Q: The target is a GNAT family N-acetyltransferase from Shewanella, and its site features a phenylalanine that several binder side chains lean on.

Target sequence: MFIRKAIPSDINEMSALMMCSAKQHITPILDEKAEVLLLNSMSTDKLAQYFDEDHDYYVAIIDDQIVGLIGMKAVSHLLHLFVSDAFQGRGLARRLWKTAKMAALNGAELMAFTVNSAINAQKVYKKLGFVPIDGIRTCNGFSDIPMTLTLSNVDEKAE

Starting minibinder: MNLSPEQRERREELIRQYERAFEQLIEIWANGVGGYIMSYEDLVDMLSELEDMLRAELEEVAQ

Modelled complex:
């Protein structure tokens, strides 16, 4: 298994991977309007738009297949994190994060990384070293938890 | 707007359909599913698009 920066020729496989997972786990319970919007958010057109907006994606590869991905917006904001079902529980999310984090630090002077977490997703990001900034933020009928990872956090760097 | 009883019923049905879709997207984002963590930014974009779609359909009903 290895992790590399995604290139435009990866877009079709990245889209297919995410859509396949969504069709297995999410879309069977969705209203048709919600299904269309969810799948469009994972489309090849949407990913191409993100590549054009200078988002940085990294892909995990096993046997020449993309099995996971991480997307970073504006260098230091964690946007997307996906690991296929067959490869969950093997530390791939942490490895994807380590790769993206190291690449960002190599290219810029940074004080922190950020992510906007769903309430139930906090434990994933806490395992990566993120902590809540100010707790729950509520806006227009739904809530999230903005989180940050500061570079002075010694507990994360236990090597 | 002066809606017929048939137009009012269709309007109410459309609002219920869109409210259901709105709630489903928020619930998926809040709970997560299947190794995918939907971004906050994608959710905001999807909800905005859903509102635009509803507005367009309500305008059509009023014609």
């Amino acid at each position: 298994m290895f992790i590399r920066k995604a290139i435009p020729s990866d877009i079709n496989e990245m889209s297919a991977l995410m859509m396949c997972s969504a069709k297995q786990h999410i879309t069977p319970i969705l209203d048709e309007k919600a299904e269309v919007l969810l799948l469009n958010s994972m489309s090849t057109d949407k990913l191409a738009q993100y590549f054009d907006e200078d988002h940085d994606y990294y892909v995990a590869i096993i046997d020449d297949q993309i099995v996971g991905l991480i997307g970073m917006k504006a260098v230091s904001h964690l946007l997307h994190l996906f690991v296929s079902d067959a490869f969950q529980g093997r530390g791939l999310a942490r490895r994807l994060w380590k790769t993206a984090k190291m690449a960002a630090l190599n290219g810029a002077e940074l004080m922190a990384f950020t992510v906007n977490s769903a309430i139930n997703a906090q434990k994933v990001y806490k395992k990566l070293g993120f902590v809540p900034i100010d707790g729950i933020r509520t806006c227009n009928g739904f809530s999230d938890i903005p989180m940050t990872l500061t570079l002075s956090n010694v507990d994360e760097k236990a090597e | 707007m002066n809606l017929s009883p048939e137009q009012r019923e269709r309007r109410e049905e459309l609002i219920r359909q869109y409210e259901r879709a709105f709630e489903q997207l928020i619930e998926i984002w809040a709970n997560g599913v299947g190794g995918y963590i939907m971004s906050y930014e994608d959710l905001v974009d999807m909800l905005s698009e859903l509102e635009d779609m509803l507005r367009a359909e309500l305008e059509e009903v009023a014609q």

How certain are the answers?

A: Every structure and binding effect here is computed, so however plausible, none is a measurement. Mutations are always in the binder, and each variant is compared with the parent sequence, the best so far.

Q: Binder Gln17 grazes target Asp31 and Lys33, while Asp42 hydrogen-bonds to target Tyr50 and His80. What's the verdict on leucine in place of Gln17 with glutamate in place of Asp42?

A: Unfavorable: much weaker predicted binding. No reliable pose emerges. Glutamate's extra length may spoil the hydrogen bonds.

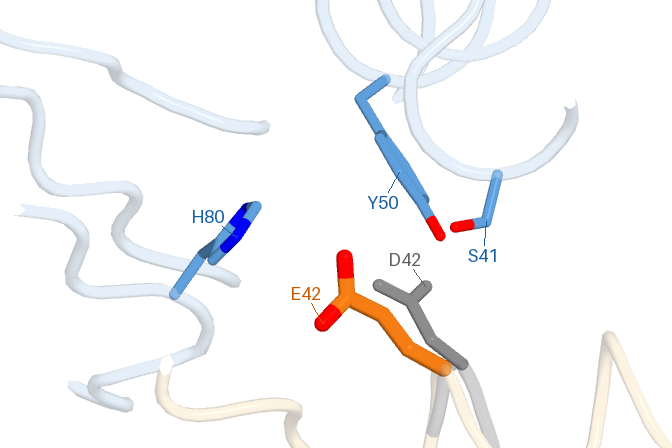
Glutamate in place of Asp42 near target Tyr50 and His80, with the old side chain gray, the new orange and the target blue. Here and below, any dashes link polar atoms that lie close in one sampled model; the text counts only contacts that most of the models share.

Q: Trp29 lies against target Ser117, Ala118 and Phe142 through Asp144; Met53 brushes target Leu37. How do asparagine in place of Trp29 and tryptophan in place of Met53 rate for affinity?

A: Negative, most likely. Trp53 reaches target Lys33, but Asn29 only skims target Ala118, probably leaving the ring's space unfilled.

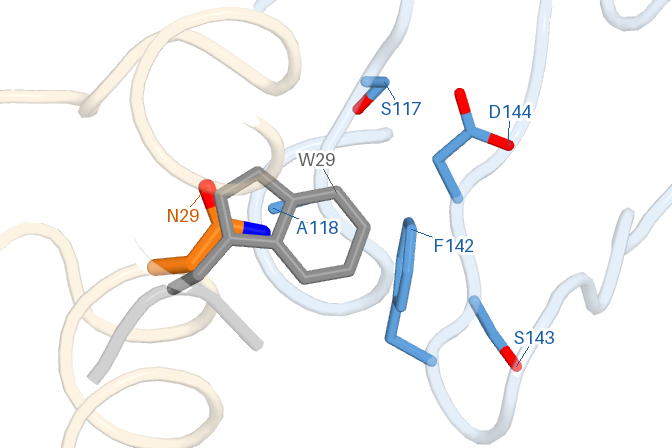
Asparagine in place of Trp29, with target Ala118 and Phe142.

Q: Gly34's backbone hydrogen-bonds to target Ser21, and Leu47 rests on target Phe142. Is the binder improved by serine in place of Gly34 and valine in place of Leu47?

A: It appears so in the model, and this becomes the parent sequence. Val47 nearly loses target Phe142, but Ser34 hydrogen-bonds to target Asp85, which may outweigh that.

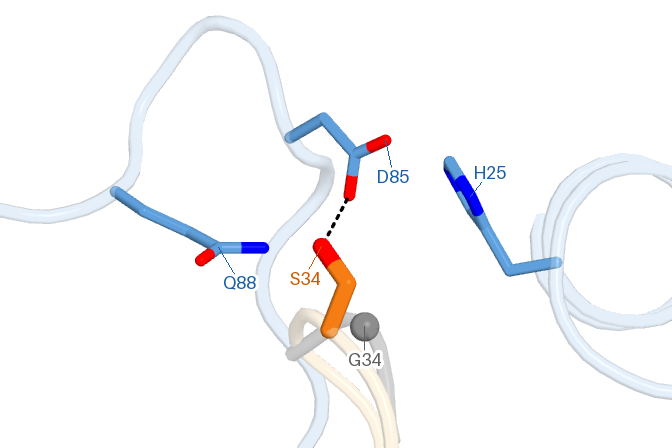
Serine in place of Gly34, with target Asp85 and Gln88.

Q: Gln24 hydrogen-bonds to the backbone of target Ile29 and Asp31; Ser39 touches target Leu79. What are lysine in place of Gln24 and valine in place of Ser39 likely to do to binding?

A: Likely diminish it sharply, with no dependable pose. Lysine may be unable to reproduce the amide's bonds, though valine could also be responsible.

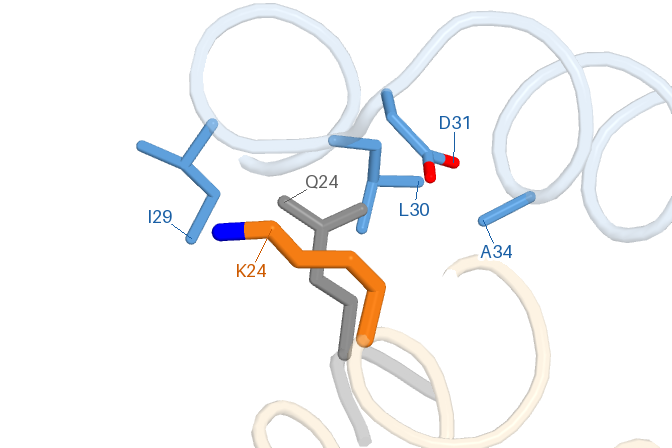
Lysine in place of Gln24, with target Ile29 and Asp31.

Q: Binder Ile26 contacts target Phe142, and Ala30's backbone bonds to target Asn120. What's the verdict on threonine in place of Ile26 and leucine in place of Ala30?

A: Indifferent: no real predicted change, so the parent sequence stays. Both contacts survive, which may explain it, and Leu30 also leans on target Asn120.

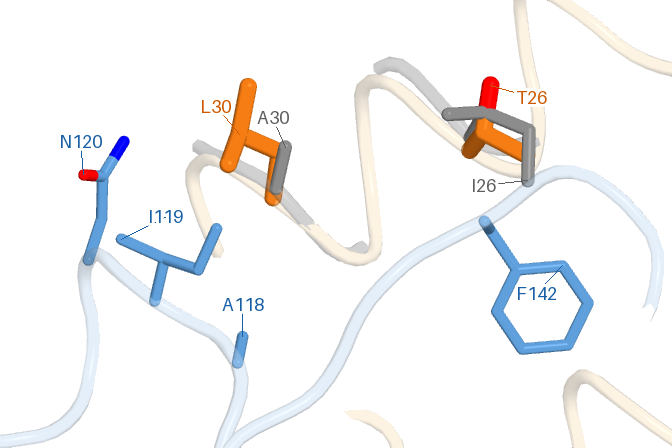
Threonine in place of Ile26 and leucine in place of Ala30, with target Phe142 and Asn120.

Q: Trp29 now also bonds to target Ser143's backbone, Val33 touches target His25 and Ile26, and Leu50 meets target Leu37. Rate methionine in place of both Trp29 and Val33, plus isoleucine in place of Leu50.

A: Strongly negative for affinity, most likely. Ile50 holds its contact, but Met33 keeps only target Ile26 and Met29 only target Ala118. A flexible chain seems a poor substitute for a flat ring.

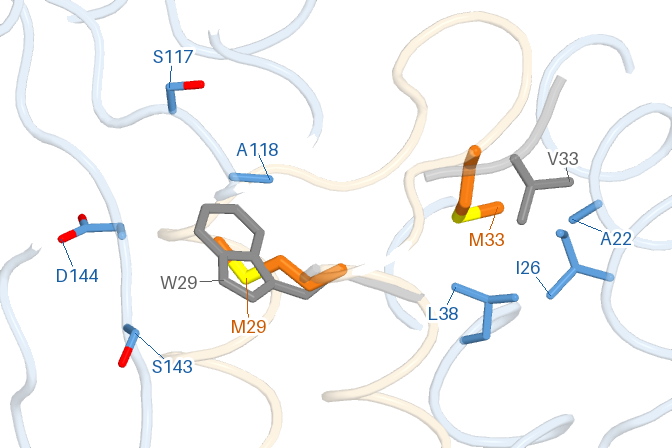
Methionine in place of Trp29 and Val33, with target Ala118 and Ile26.

Q: Arg20 pairs with target Asp31, Tyr40 lies against target Asn116, Phe142 and Asp144, and Glu41 hydrogen-bonds to target His77 and Asn116. Do leucine in place of Arg20, glutamate in place of Tyr40 and glutamine in place of Glu41 improve the binder?

A: It appears not; predicted binding worsens greatly. Leu20 loses the salt bridge and Gln41 the hydrogen bonds. Glu40 bonds to target Asn116 but sits near target Asp144, where like charges probably repel.

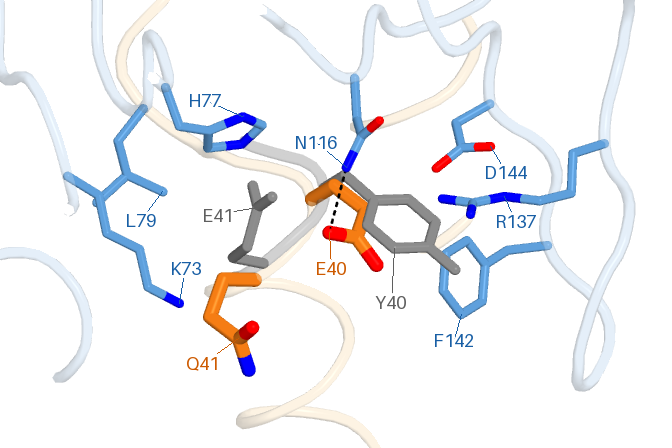
Glutamate in place of Tyr40 and glutamine in place of Glu41, with target His77, Asn116 and Asp144.

Q: Phe22 touches target Gly141, and Trp29 spans target Ser117, Ala118, Ser143 and Asp144. What might arginine in place of Phe22 and phenylalanine in place of Trp29 do to binding?

A: Likely enhance it, and both carry forward. Arg22 hydrogen-bonds to target Asn140's backbone, while Phe29 retains target Ala118 and Asp144. A smaller aromatic ring apparently suffices, though either mutation could supply the gain.

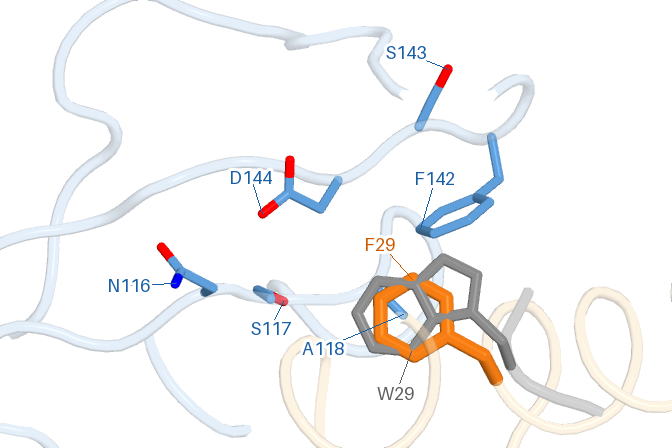
Phenylalanine in place of Trp29, with target Ala118 and Asp144.

Q: Tyr36 nestles against target Leu38, Met42 and Phe82. Tyr40 now also reaches target Arg137, and Glu41 keeps its bonds. What's the verdict on isoleucine in place of Tyr36, phenylalanine in place of Tyr40 and aspartate in place of Glu41?

A: Unfavorable: far weaker predicted binding. Ile36 trades target Leu38 and Met42 for Ser21, and Phe40 loses target Arg137. Asp41 pairs with target Lys73 instead, perhaps too short for glutamate's partners.

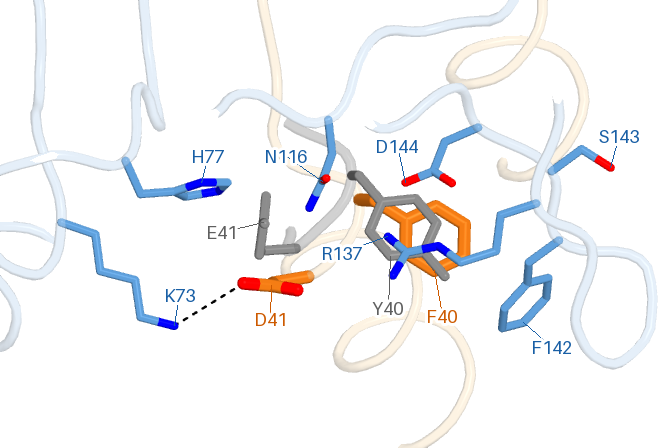
Phenylalanine in place of Tyr40 and aspartate in place of Glu41, with target Lys73, His77 and Arg137.

Q: Arg22 bonds to target Asn140, and Leu25 sits on target Ala34 and Leu37. Rate glutamine in place of Arg22 with phenylalanine in place of Leu25.

A: Very negative for affinity, most likely. Phe25 keeps the same neighbors, but Gln22 finds no lasting partner. Arginine's reach may matter, or the ring may crowd the interface.

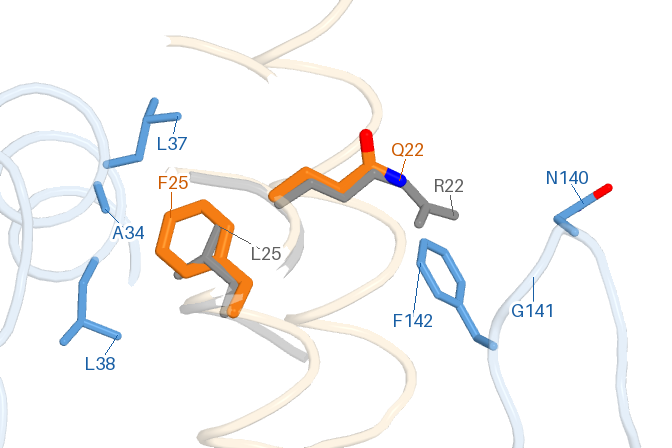
Glutamine in place of Arg22 and phenylalanine in place of Leu25, with target Asn140, Ala34 and Leu37.

Q: Ser34 bonds to target Asp85 and Gln88, Asp42 to target Tyr50 and His80, and Leu43 touches target Phe142. Do phenylalanine in place of Ser34, serine in place of Asp42 and valine in place of Leu43 improve the binder?

A: It appears not; modelled binding worsens. Val43 keeps its contact, but Phe34 shifts to target Ile26 and Leu38, Ser42 scarcely reaches its partners, and Gly35 loses its backbone bond to target Val83. The missing hydrogen bonds probably explain it.

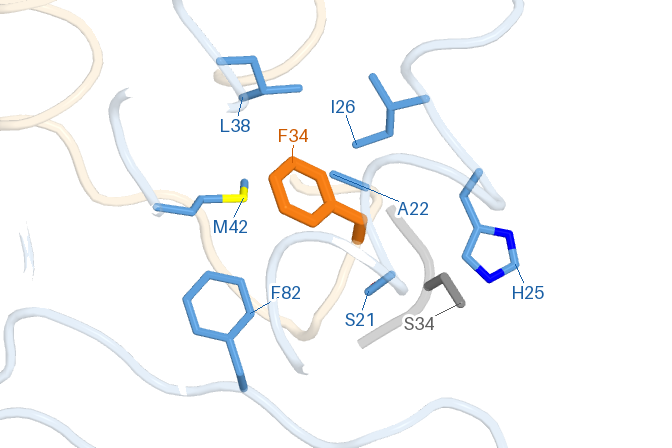
Phenylalanine in place of Ser34, with target Ile26 and Leu38.

Q: Tyr18 rests on target Lys33, Tyr40 on the patch around target Phe142, and Leu50 on target Leu37. What should glutamine in place of Tyr18, lysine in place of Tyr40 and asparagine in place of Leu50 do to binding?

A: Likely diminish it greatly; the pose becomes uncertain. Losing so much nonpolar surface is a plausible cause.

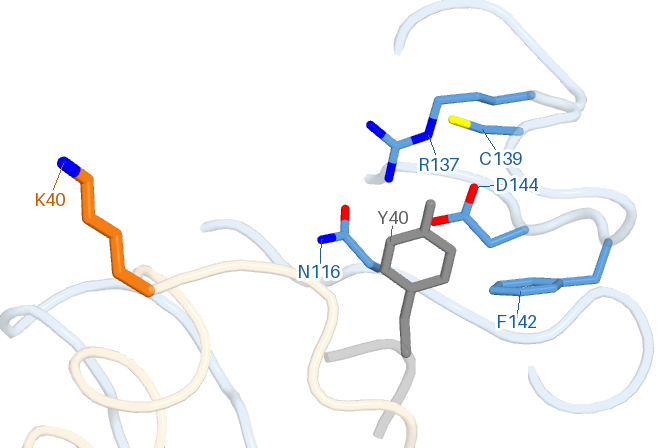
Lysine in place of Tyr40, overlaid on the parent sequence's pose, with target Arg137, Phe142 and Asp144.

Q: Besides Tyr18 on target Lys33, Ile28 touches target Ile26 and Leu30, and Asn31 hydrogen-bonds to target Asn120. What's the verdict on phenylalanine in place of Tyr18, arginine in place of Ile28 and aspartate in place of Asn31?

A: Unfavorable: weaker predicted binding. Phe18 keeps its contact, but binder Asp31 loses the hydrogen bond. Arg28 adds target Ile29, yet its charge may suit that greasy patch poorly.

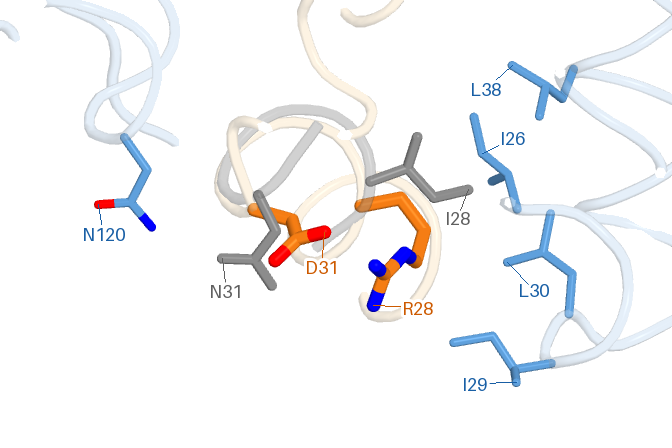
Arginine in place of Ile28 and aspartate in place of Asn31, with target Ile26, Leu30 and Asn120.

Q: Arg20 pairs with target Asp31, Ala21 touches target Ala34, and Glu41 bonds to target His77 and Asn116. Rate lysine in place of Arg20, tyrosine in place of Ala21 and methionine in place of Glu41.

A: Strongly negative for affinity, most likely. Lys20 preserves the salt bridge and Tyr21 meets target Asp31 and Lys33. Met41 has no stable contact, again suggesting that glutamate's bonds matter.

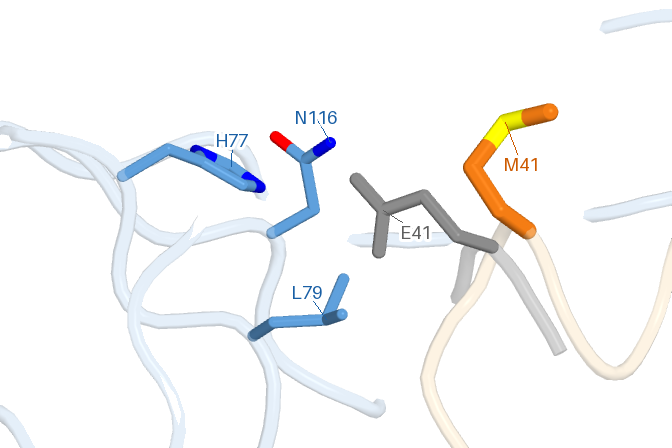
Methionine in place of Glu41, with target His77 and Asn116.

Q: Ala21 touches target Ala34, Glu27 has no steady partner, and Val47 meets target Phe142. Do valine in place of Ala21, alanine in place of Glu27 and leucine in place of Val47 improve the binder?

A: It appears so in the model, giving a new parent sequence. Val21 adds target Lys33, Ala27 stays clear of the target, and the restored Leu47 rests on target Phe142. Snugger packing may be the reason.

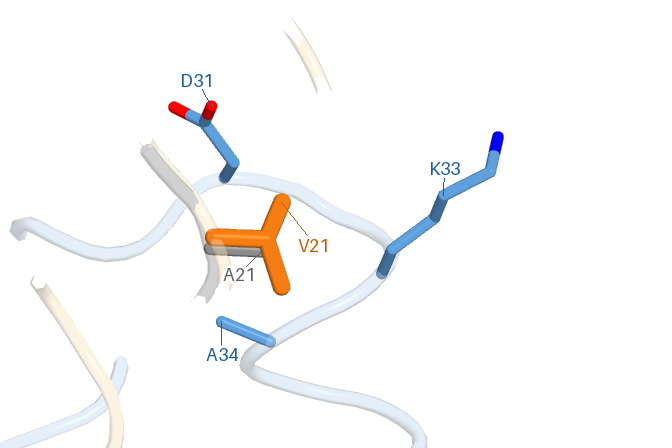
Valine in place of Ala21, with target Lys33 and Ala34.

Q: Val21 sits on target Lys33 and Ala34, and Ala30's backbone bonds to target Asn120. What are arginine in place of Val21 and glutamate in place of Ala30 likely to do to binding?

A: Likely diminish it. Arg21 gains a salt bridge to target Asp31, and Glu30 keeps the backbone bond. However, Tyr18, Arg20 and Gln24 lose packing, so arginine may be crowding them.

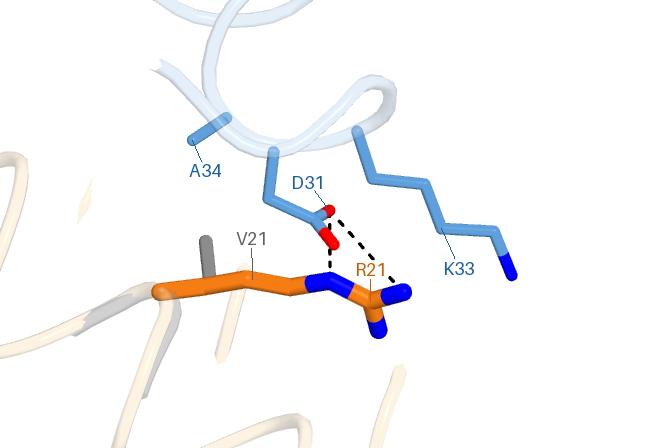
Arginine in place of Val21, with target Asp31 and Lys33.

Q: Which design comes out best?

A: The one carrying Val21, Arg22, Ala27, Phe29 and Ser34. It has a confidently modelled interface and far better predicted binding than the start.

Final sequence: MNLSPEQRERREELIRQYERVREQLIAIFANGVSGYIMSYEDLVDMLSELEDMLRAELEEVAQ

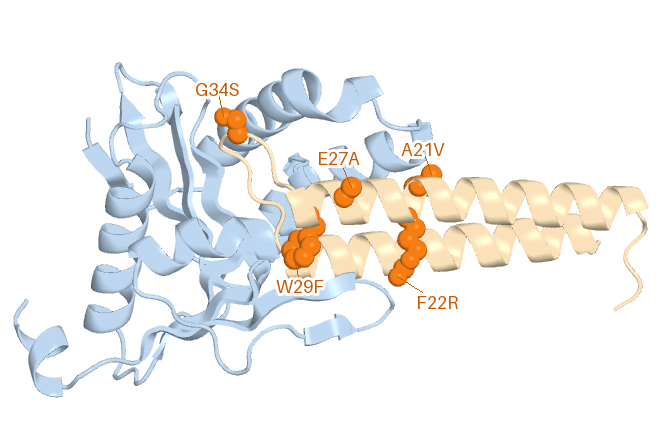
The final complex, target pale blue and binder pale orange, with side chains that differ from the start as orange spheres.

Q: What does this target want from a binder?

A: Mutations came in groups, so individual roles are inferred. The predictions favor an aromatic ring at binder position 29, Tyr40 and aliphatic side chains around target Phe142, and Tyr36 against target Leu38, Met42 and Phe82. Binder Ile28 and Leu50 cover other nonpolar patches, and position 21 suits something compact like valine.

For polar contacts, they favor binder Glu41 at target His77 and Asn116, Asp42 at target Tyr50 and His80, and Ser34 near target Asp85 and Gln88. Binder Gln24 and Arg22 bond to target backbone, and Arg20 pairs with target Asp31.

They disfavor losing the ring at binder position 29, putting charge at 28 or 40, adding bulk at 21 or 34, and altering the acids at 41 and 42, even by a single carbon.